# Nanobody design against a bacterial PemK/MazF family toxin

The target is a bacterial PemK/MazF family toxin from a type II toxin-antitoxin system.

Target sequence: MGNPKPVRSEVWLIDFGIAAKVRPALVVSEPYGDEDRALIGVIPHTTSIRGSQYEIQIDLPFLKRKGAFLLQGFVTVPPPYFVKKLGMLSESQMKLIENGLKDWLRL

Starting nanobody, numbered sequentially along the chain: DVQLQESGGGLVQAGGSLRLSCAASGSTFNDLVVGWWRQAPGKEREFVARINGGGLTILADSVKGRFTISIDSAENTLALQMNRLKPEDTAVYYCFAQDWDEYWGQGTQVTVSS

A model of the two together, with the target as the first chain:
């Protein structure tokens, strides 16, 4: 069993269960504390580009395939879903994600 | 890059048990989602069980309570313990592993006779 302590801005390979595919996803939530639910907010990566304004394309050397972080795919997952850390986004790359989320959610 | 080799298949009477094993080269099972699919004659390949290094374990409803899936991290092997086998469990069983890519073994035959 691994040590799944994902941190905001990390990209992990995530097992979304049999109904969903195993794919990279970006951690966007803050660490939870003892009184919180053990749930981590993530934005999945997709290679199925449609041209949506909610597809944020970022070239990352640790990803084998080009694609986008699909903001509309936001989901929370518990720690056992995290398989392997792949890398991290820079601060400027995280800003693109954050601005997209703000636009999508009117924040 | 990842290569998978199954073993442990064979002929068994209904009610009996078998233990399938899968060995990997090119990666550790703890870094993958790993499991078993099966294909009976004339049917499509169907999901049996999967496990990942984070502890997430999923079994198909048809095998819950009878099959157990596990990773032996020291030996880097995946196992499927199959108990109370039924004739409908007869199939070729494929070891399966996934990171962003999918990897498949060659399959091992399990035959359950009445």
């Amino acid at each position: 069993m691994g040590n799944p302590k994902p941190v905001r801005s990390e990209v992990w390979l995530i097992d979304f269960g049999i109904a969903a595919k195993v794919r990279p996803a970006l951690v966007v939530s803050e660490p939870y504390g003892d009184e919180d639910r053990a749930l981590i907010g993530v934005i999945p990566h997709t290679t199925s580009i449609r041209g949506s304004q909610y597809e944020i394309q970022i070239d990352l050397p640790f990803l084998k395939r080009k694609g986008a972080f699909l903001l509309q795919g936001f989901v929370t997952v518990p720690p056992p879903y995290f398989v392997k850390k792949l890398g991290m986004l820079s601060e400027s790359q995280m800003k693109l994600i954050e601005n997209g989320l703000k636009d999508w959610l009117r924040l | 890059d990842v290569q998978l080799q199954e073993s442990g298949g064979g002929l068994v009477q209904a009610g009996g048990s078998l233990r399938l094993s899968c060995a990997a080269s090119g990666s550790t099972f703890n870094d993958l989602v790993v499991g078993w699919w099966r294909q009976a004659p004339g049917k499509e390949r169907e999901f049996v069980a999967r496990i990942n290094g984070g502890g997430l374990t999923i079994l198909a409803d048809s095998v819950k309570g009878r099959f157990t899936i596990s990773i032996d991290s020291a030996e880097n092997t995946l196992a499927l313990q199959m108990n109370r086998l039924k004739p409908e469990d007869t199939a070729v069983y494929y070891c399966f592993a996934q990171d962003w890519d999918e990897y498949w073994g060659q399959g091992t035959q399990v035959t359950v006779s009445s």

All structures and binding outcomes here are computed predictions, not experimental measurements.

## 1. G53V and Y103R

What follows from G53V in CDR2 together with Y103R in CDR3?

Predicted binding is much weaker. Originally, G53 only grazes target M1 and G2, and Y103 grazes target K64. The candidate cannot be placed reliably, and neither replacement can be blamed separately.

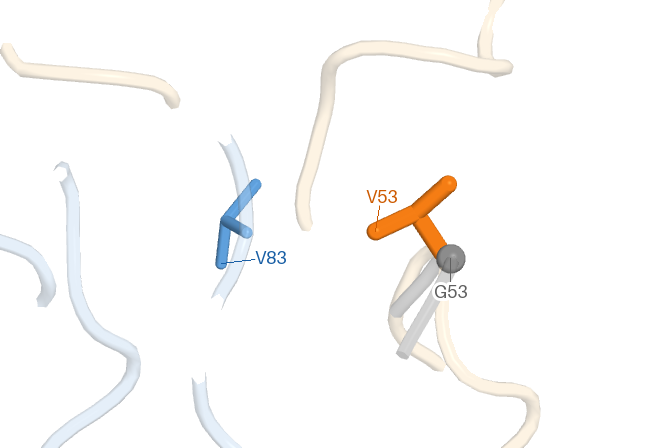
G53V is shown near target V83, with the old side chain gray, the new one orange and target residues blue. Here and below, any dashes link polar atoms that lie close in one sampled model; some don't hold up in repeat predictions, and the text doesn't count them.

## 2. G53E

How does G53E fare alone?

It comes out far behind in the prediction, with no dependable binding pose. Glycine's faint contacts do not explain this; the loop may need its small size or backbone flexibility.

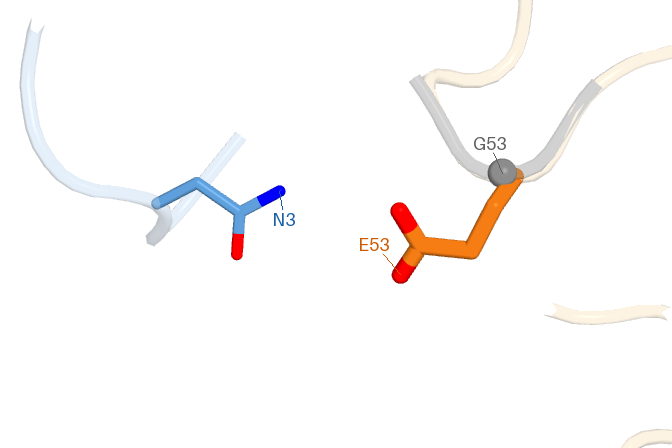
G53E is shown with target N3.

## 3. V33L

What does V33L in CDR1 do?

The calculation strongly disfavors it. V33 rests against target D15 and V22, whereas the leucine candidate finds no convincing fit. The site may be too snug for a longer side chain.

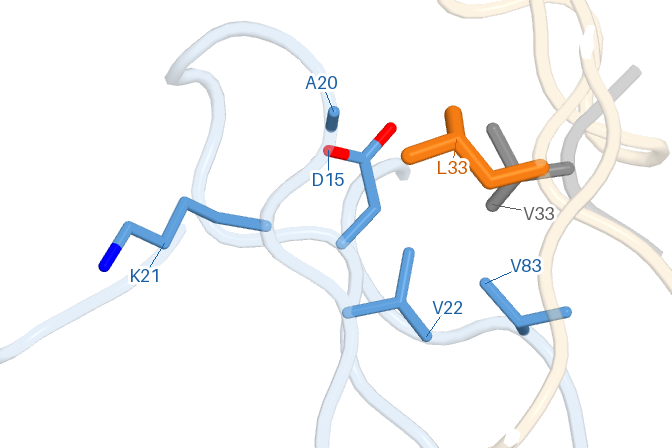
V33L is shown among target D15, A20, K21, V22 and V83.

## 4. G53L

How does the hydrophobic replacement G53L compare with the baseline?

Predicted binding is much weaker, and the pose is uncertain. Leucine and glutamate both do poorly here, suggesting that losing glycine matters more than the newcomer's polarity.

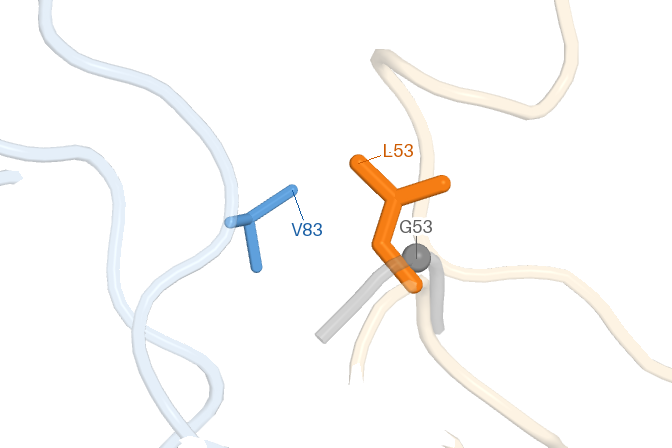
G53L is shown near target V83.

## 5. W100A

What happens with W100A in CDR3?

The candidate falls far behind in the prediction. W100 lies against target P24, H45, L63, K64 and R65, and its backbone hydrogen-bonds to R65. Alanine gives no reliable pose, probably because it leaves this patch largely uncovered.

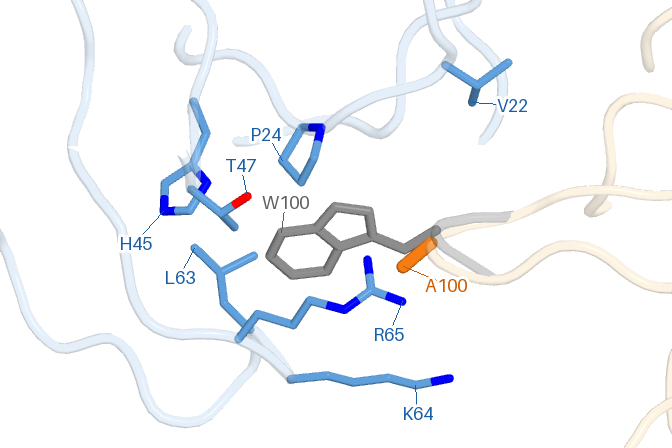
W100A is overlaid on the baseline pose, near target P24, H45, L63, K64 and R65.

## 6. L32S and D99R

How does L32S in CDR1 fare with D99R in CDR3?

The pair is heavily disfavored by the calculation and has no clear pose. In the baseline, L32 brushes target V83, while D99 brushes target L13, V22 and K64. Arginine might repel that lysine, but its effect is not isolated.

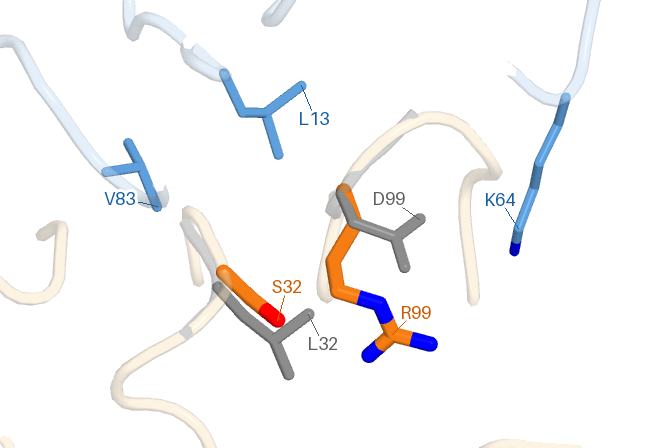
D99R and L32S are shown with target L13, K64 and V83.

## 7. D99E

What does lengthening an acidic side chain through D99E do?

Predicted binding is weaker. Glutamate forms a salt bridge with target K64, which aspartate only brushes, so the contacts do not explain the loss.

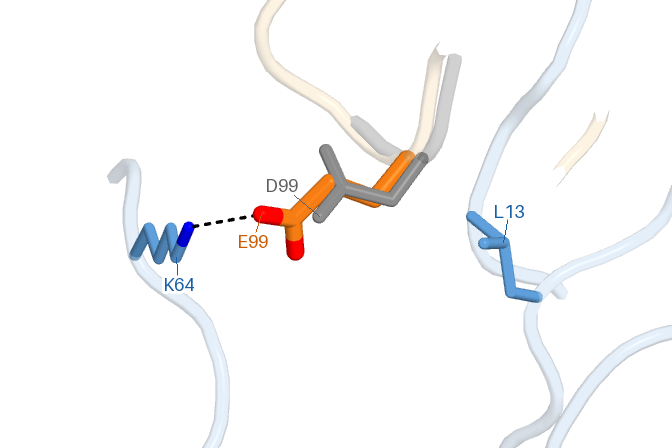
D99E is shown with target L13 and K64.

## 8. Q98R

How does the calculation treat Q98R in CDR3?

It comes out about level, and the baseline keeps Q98. Both side chains lean on target V22, and the added charge gains no partner.

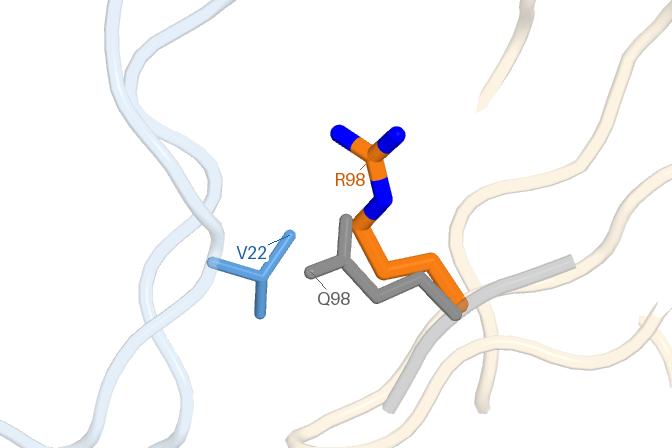
Q98R is shown beside target V22.

## 9. D99L

What follows when D99L swaps charge for hydrophobicity?

The candidate lands far behind in the prediction and cannot be placed with confidence. Although D99 contacts the target only lightly, its short, acidic side chain may suit the neighborhood of target K64.

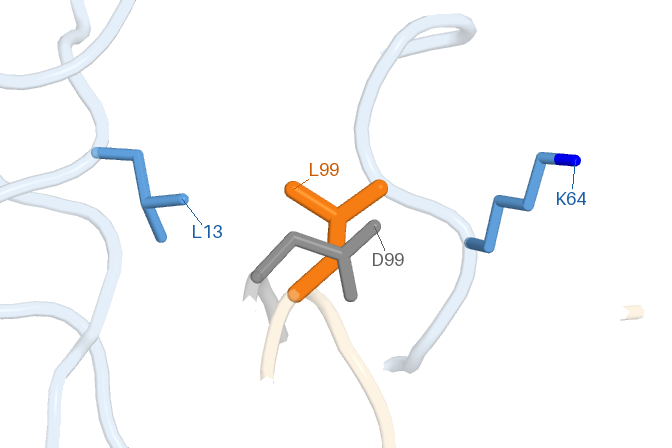
D99L is shown with target L13 and K64.

## 10. N52D and G54D

How do N52D and G54D fare together in CDR2?

Predicted binding is much weaker, with no trustworthy pose. N52 hydrogen-bonds to target D15 and the P80 backbone and touches V83; G54 skims target M1, P80 and F82. Added negative charge near D15 may be repulsive, though losing glycine could also matter.

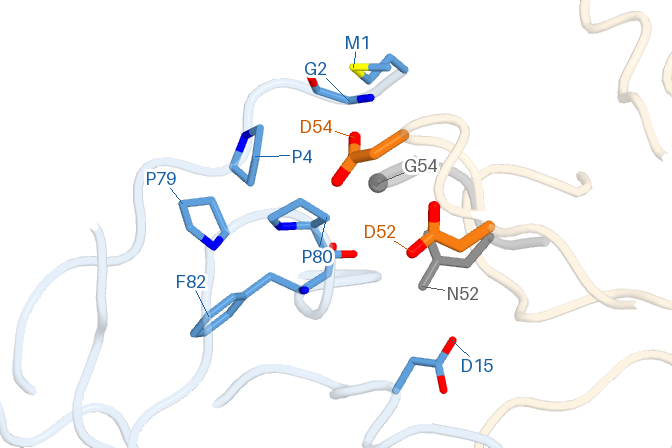
N52D and G54D are overlaid on the baseline pose, near target M1, D15, P80 and F82.

## 11. L32M and W100E

What results from combining L32M with W100E?

The candidate comes out ahead in the prediction, and both replacements enter the baseline. M32, like leucine, only grazes target V83. E100 gives up tryptophan's contacts with target H45 and R65, but still lies against P24, L63 and K64 and hydrogen-bonds to the K64 backbone. Binder Y103 also gains a hydrogen bond to that lysine.

Glutamate plausibly offers reach that alanine lacks and a charge suited to this basic patch, although neither replacement is tested alone.

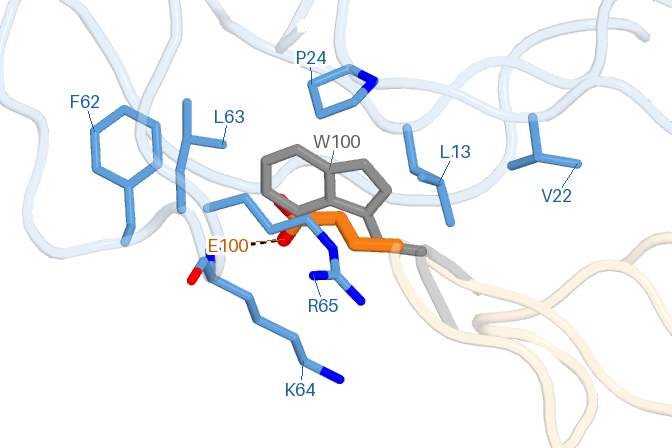
W100E is shown with target residues including P24, L63, K64 and R65.

## 12. D31Q and G53I

How does D31Q in CDR1 with G53I compare with the new baseline?

The calculation disfavors the pair. Q31 still touches target K84 but loses the salt bridge D31 now makes. I53 reaches target M1, where glycine has no steady contact, while binder R50 loses its hydrogen bond to the target G17 backbone. Either replacement could be responsible.

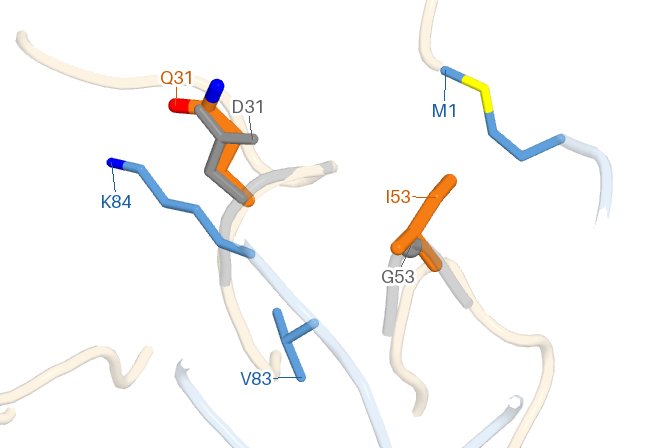
D31Q and G53I are shown with target M1, V83 and K84.

## 13. D99G

What does removing a side chain through D99G do?

Predicted binding is weaker. In this baseline D99 forms a salt bridge with target K64, whereas glycine merely skims target L13 and V22. Binder E100 also loses contact with target P24, so aspartate may both supply charge and steady the loop.

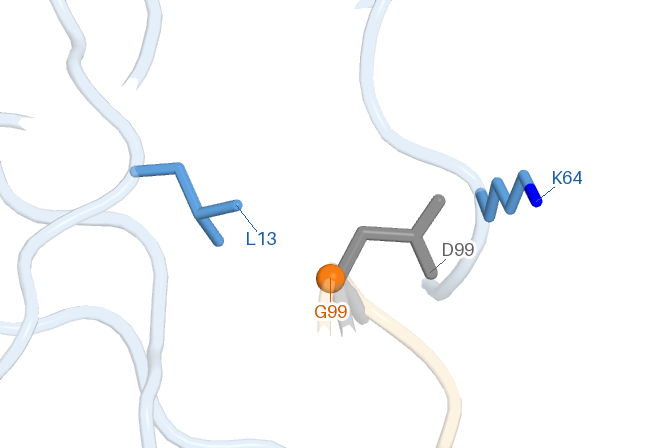
D99G is shown with target L13 and K64.

## 14. N52T

Where does N52T leave the design?

It is favored by the calculation and joins the baseline. Threonine keeps the hydrogen bond to target D15 and nestles against D15 and Y81, giving up asparagine's contacts with P80 and V83. The target P80 backbone now bonds to the backbone of binder G53, and binder L56 gains contact with P80.

Binder R50 loses its contacts with target G17, but the closer fit around P80 and Y81 may outweigh that.

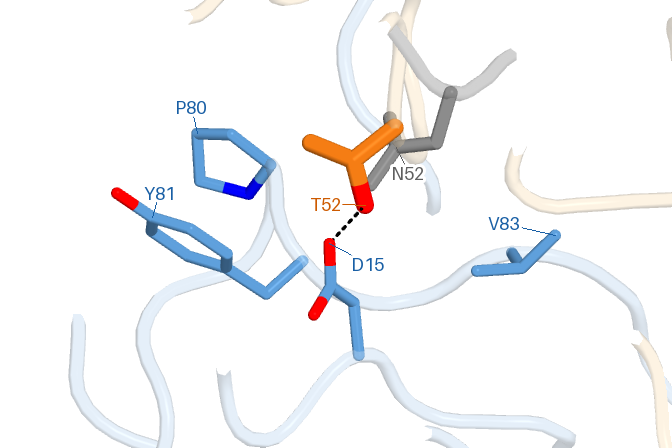
N52T is shown with target D15, P80, Y81 and V83.

## 15. D101Y and Y103L

What is the effect of D101Y with Y103L in CDR3?

The pair finishes far behind in the prediction, without a reliable pose. D101 forms salt bridges with target K64 and R65, and Y103 hydrogen-bonds to K64. Removing both the charge and the original hydroxyl probably undoes this network.

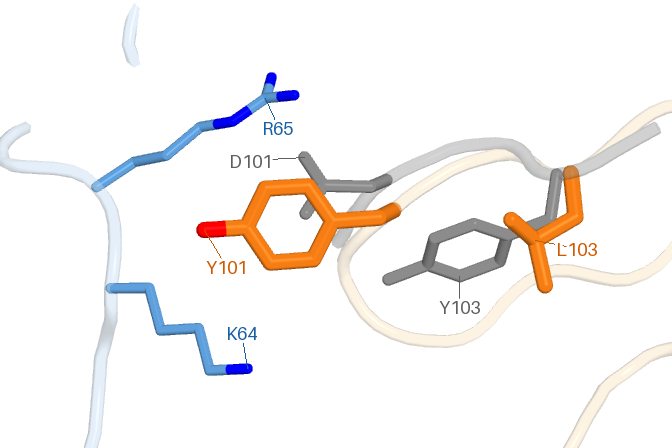
D101Y and Y103L are shown with target K64 and R65.

## 16. V33Q and I58L

How does V33Q fare alongside I58L in CDR2?

Predicted binding is weaker. Q33 retains valine's contacts with target D15 and V22, and L58 presses on target Y81, which isoleucine only grazes. However, binder T52 loses its hydrogen bond to D15, perhaps because the longer glutamine crowds it.

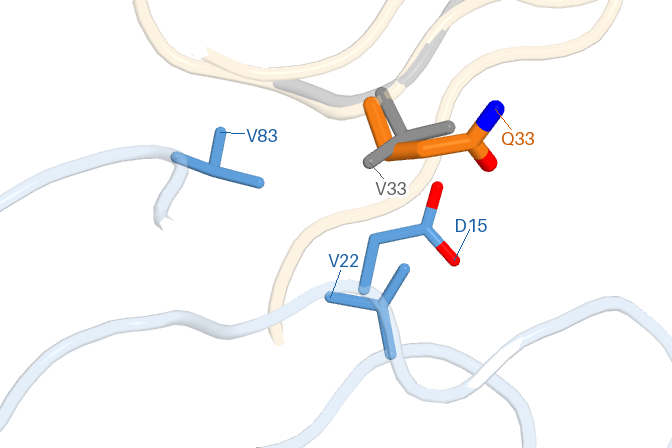
V33Q is shown with target D15, V22 and V83.

## 17. E102Q

What happens when E102Q neutralizes a CDR3 charge?

The prediction is essentially unchanged, and E102 stays. Its salt bridge with target K21 dwindles to a faint contact, suggesting that this pairing contributes little.

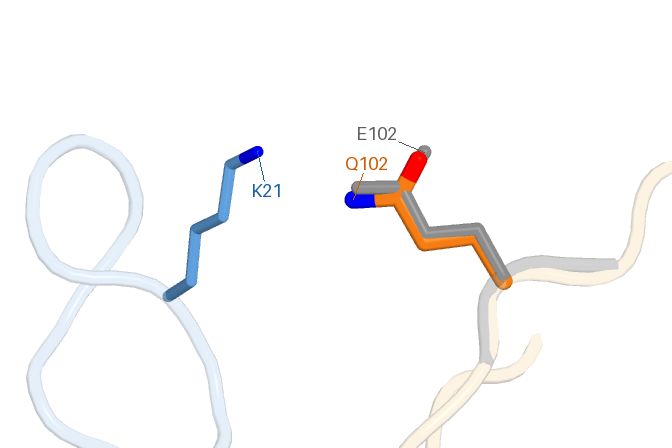
E102Q is shown beside target K21.

## 18. T52R and G53L

What comes of pairing T52R with G53L?

The calculation strongly disfavors it. R52 makes a salt bridge with target D15, bonds to the P80 backbone and touches V83 instead of Y81; binder I58 gains contact with target I18. Yet L53 loses glycine's backbone bond to P80. Binder D31 also loses its salt bridge to target K84, L56 its contact with target P80, and Y103 its hydrogen bond to target K64.

G53L is already costly alone in candidate 4, so arginine need not be the cause.

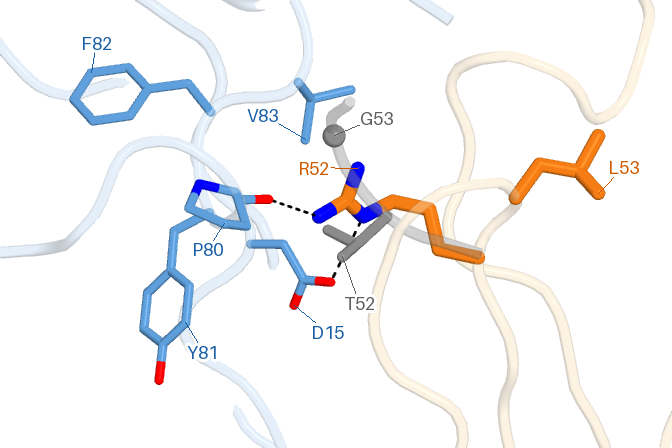
T52R and G53L are shown with target D15, P80, Y81, F82 and V83.

## What this target wants from a binder

The best design is candidate 14, carrying L32M, N52T and W100E. Its predicted binding is much stronger than the starting nanobody's, with moderate confidence in the modelled interface.

Final sequence: DVQLQESGGGLVQAGGSLRLSCAASGSTFNDMVVGWWRQAPGKEREFVARITGGGLTILADSVKGRFTISIDSAENTLALQMNRLKPEDTAVYYCFAQDEDEYWGQGTQVTVSS

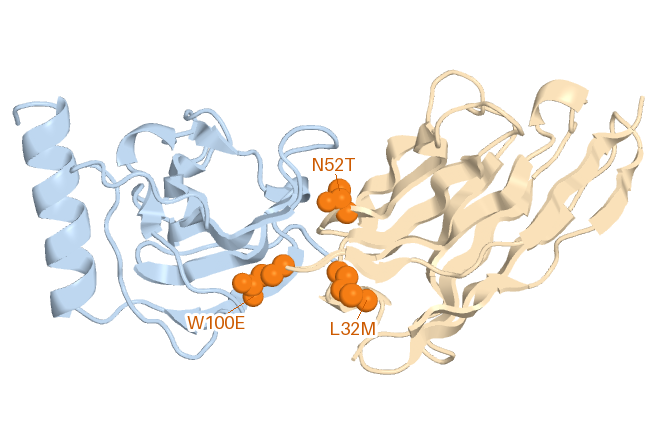
The final complex shows the target in pale blue and the binder in pale orange, with L32M, N52T and W100E as orange spheres.

The predictions favor an acidic CDR3 facing target K64 and R65: aspartates at binder positions 99 and 101, glutamate at 100 reaching target P24 and L63, and a hydrogen-bonding tyrosine at 103. Binder D31 pairs with another lysine, target K84.

Around target D15, P80 and Y81, they favor a small polar threonine at binder position 52 and glycine at 53, with binder R50 supplying a salt bridge and L56 hydrophobic contact. The binder's compact V33 fits against target D15 and V22, while framework aromatics W37 and F47 cover target I18.

Binder positions 98 and 102 tolerate the replacements tried. The predictions argue against replacing G53 or D99, enlarging V33, shrinking position 100 to alanine, or adding acids at 52 and 54 together. An extra salt bridge alone does not ensure stronger predicted binding.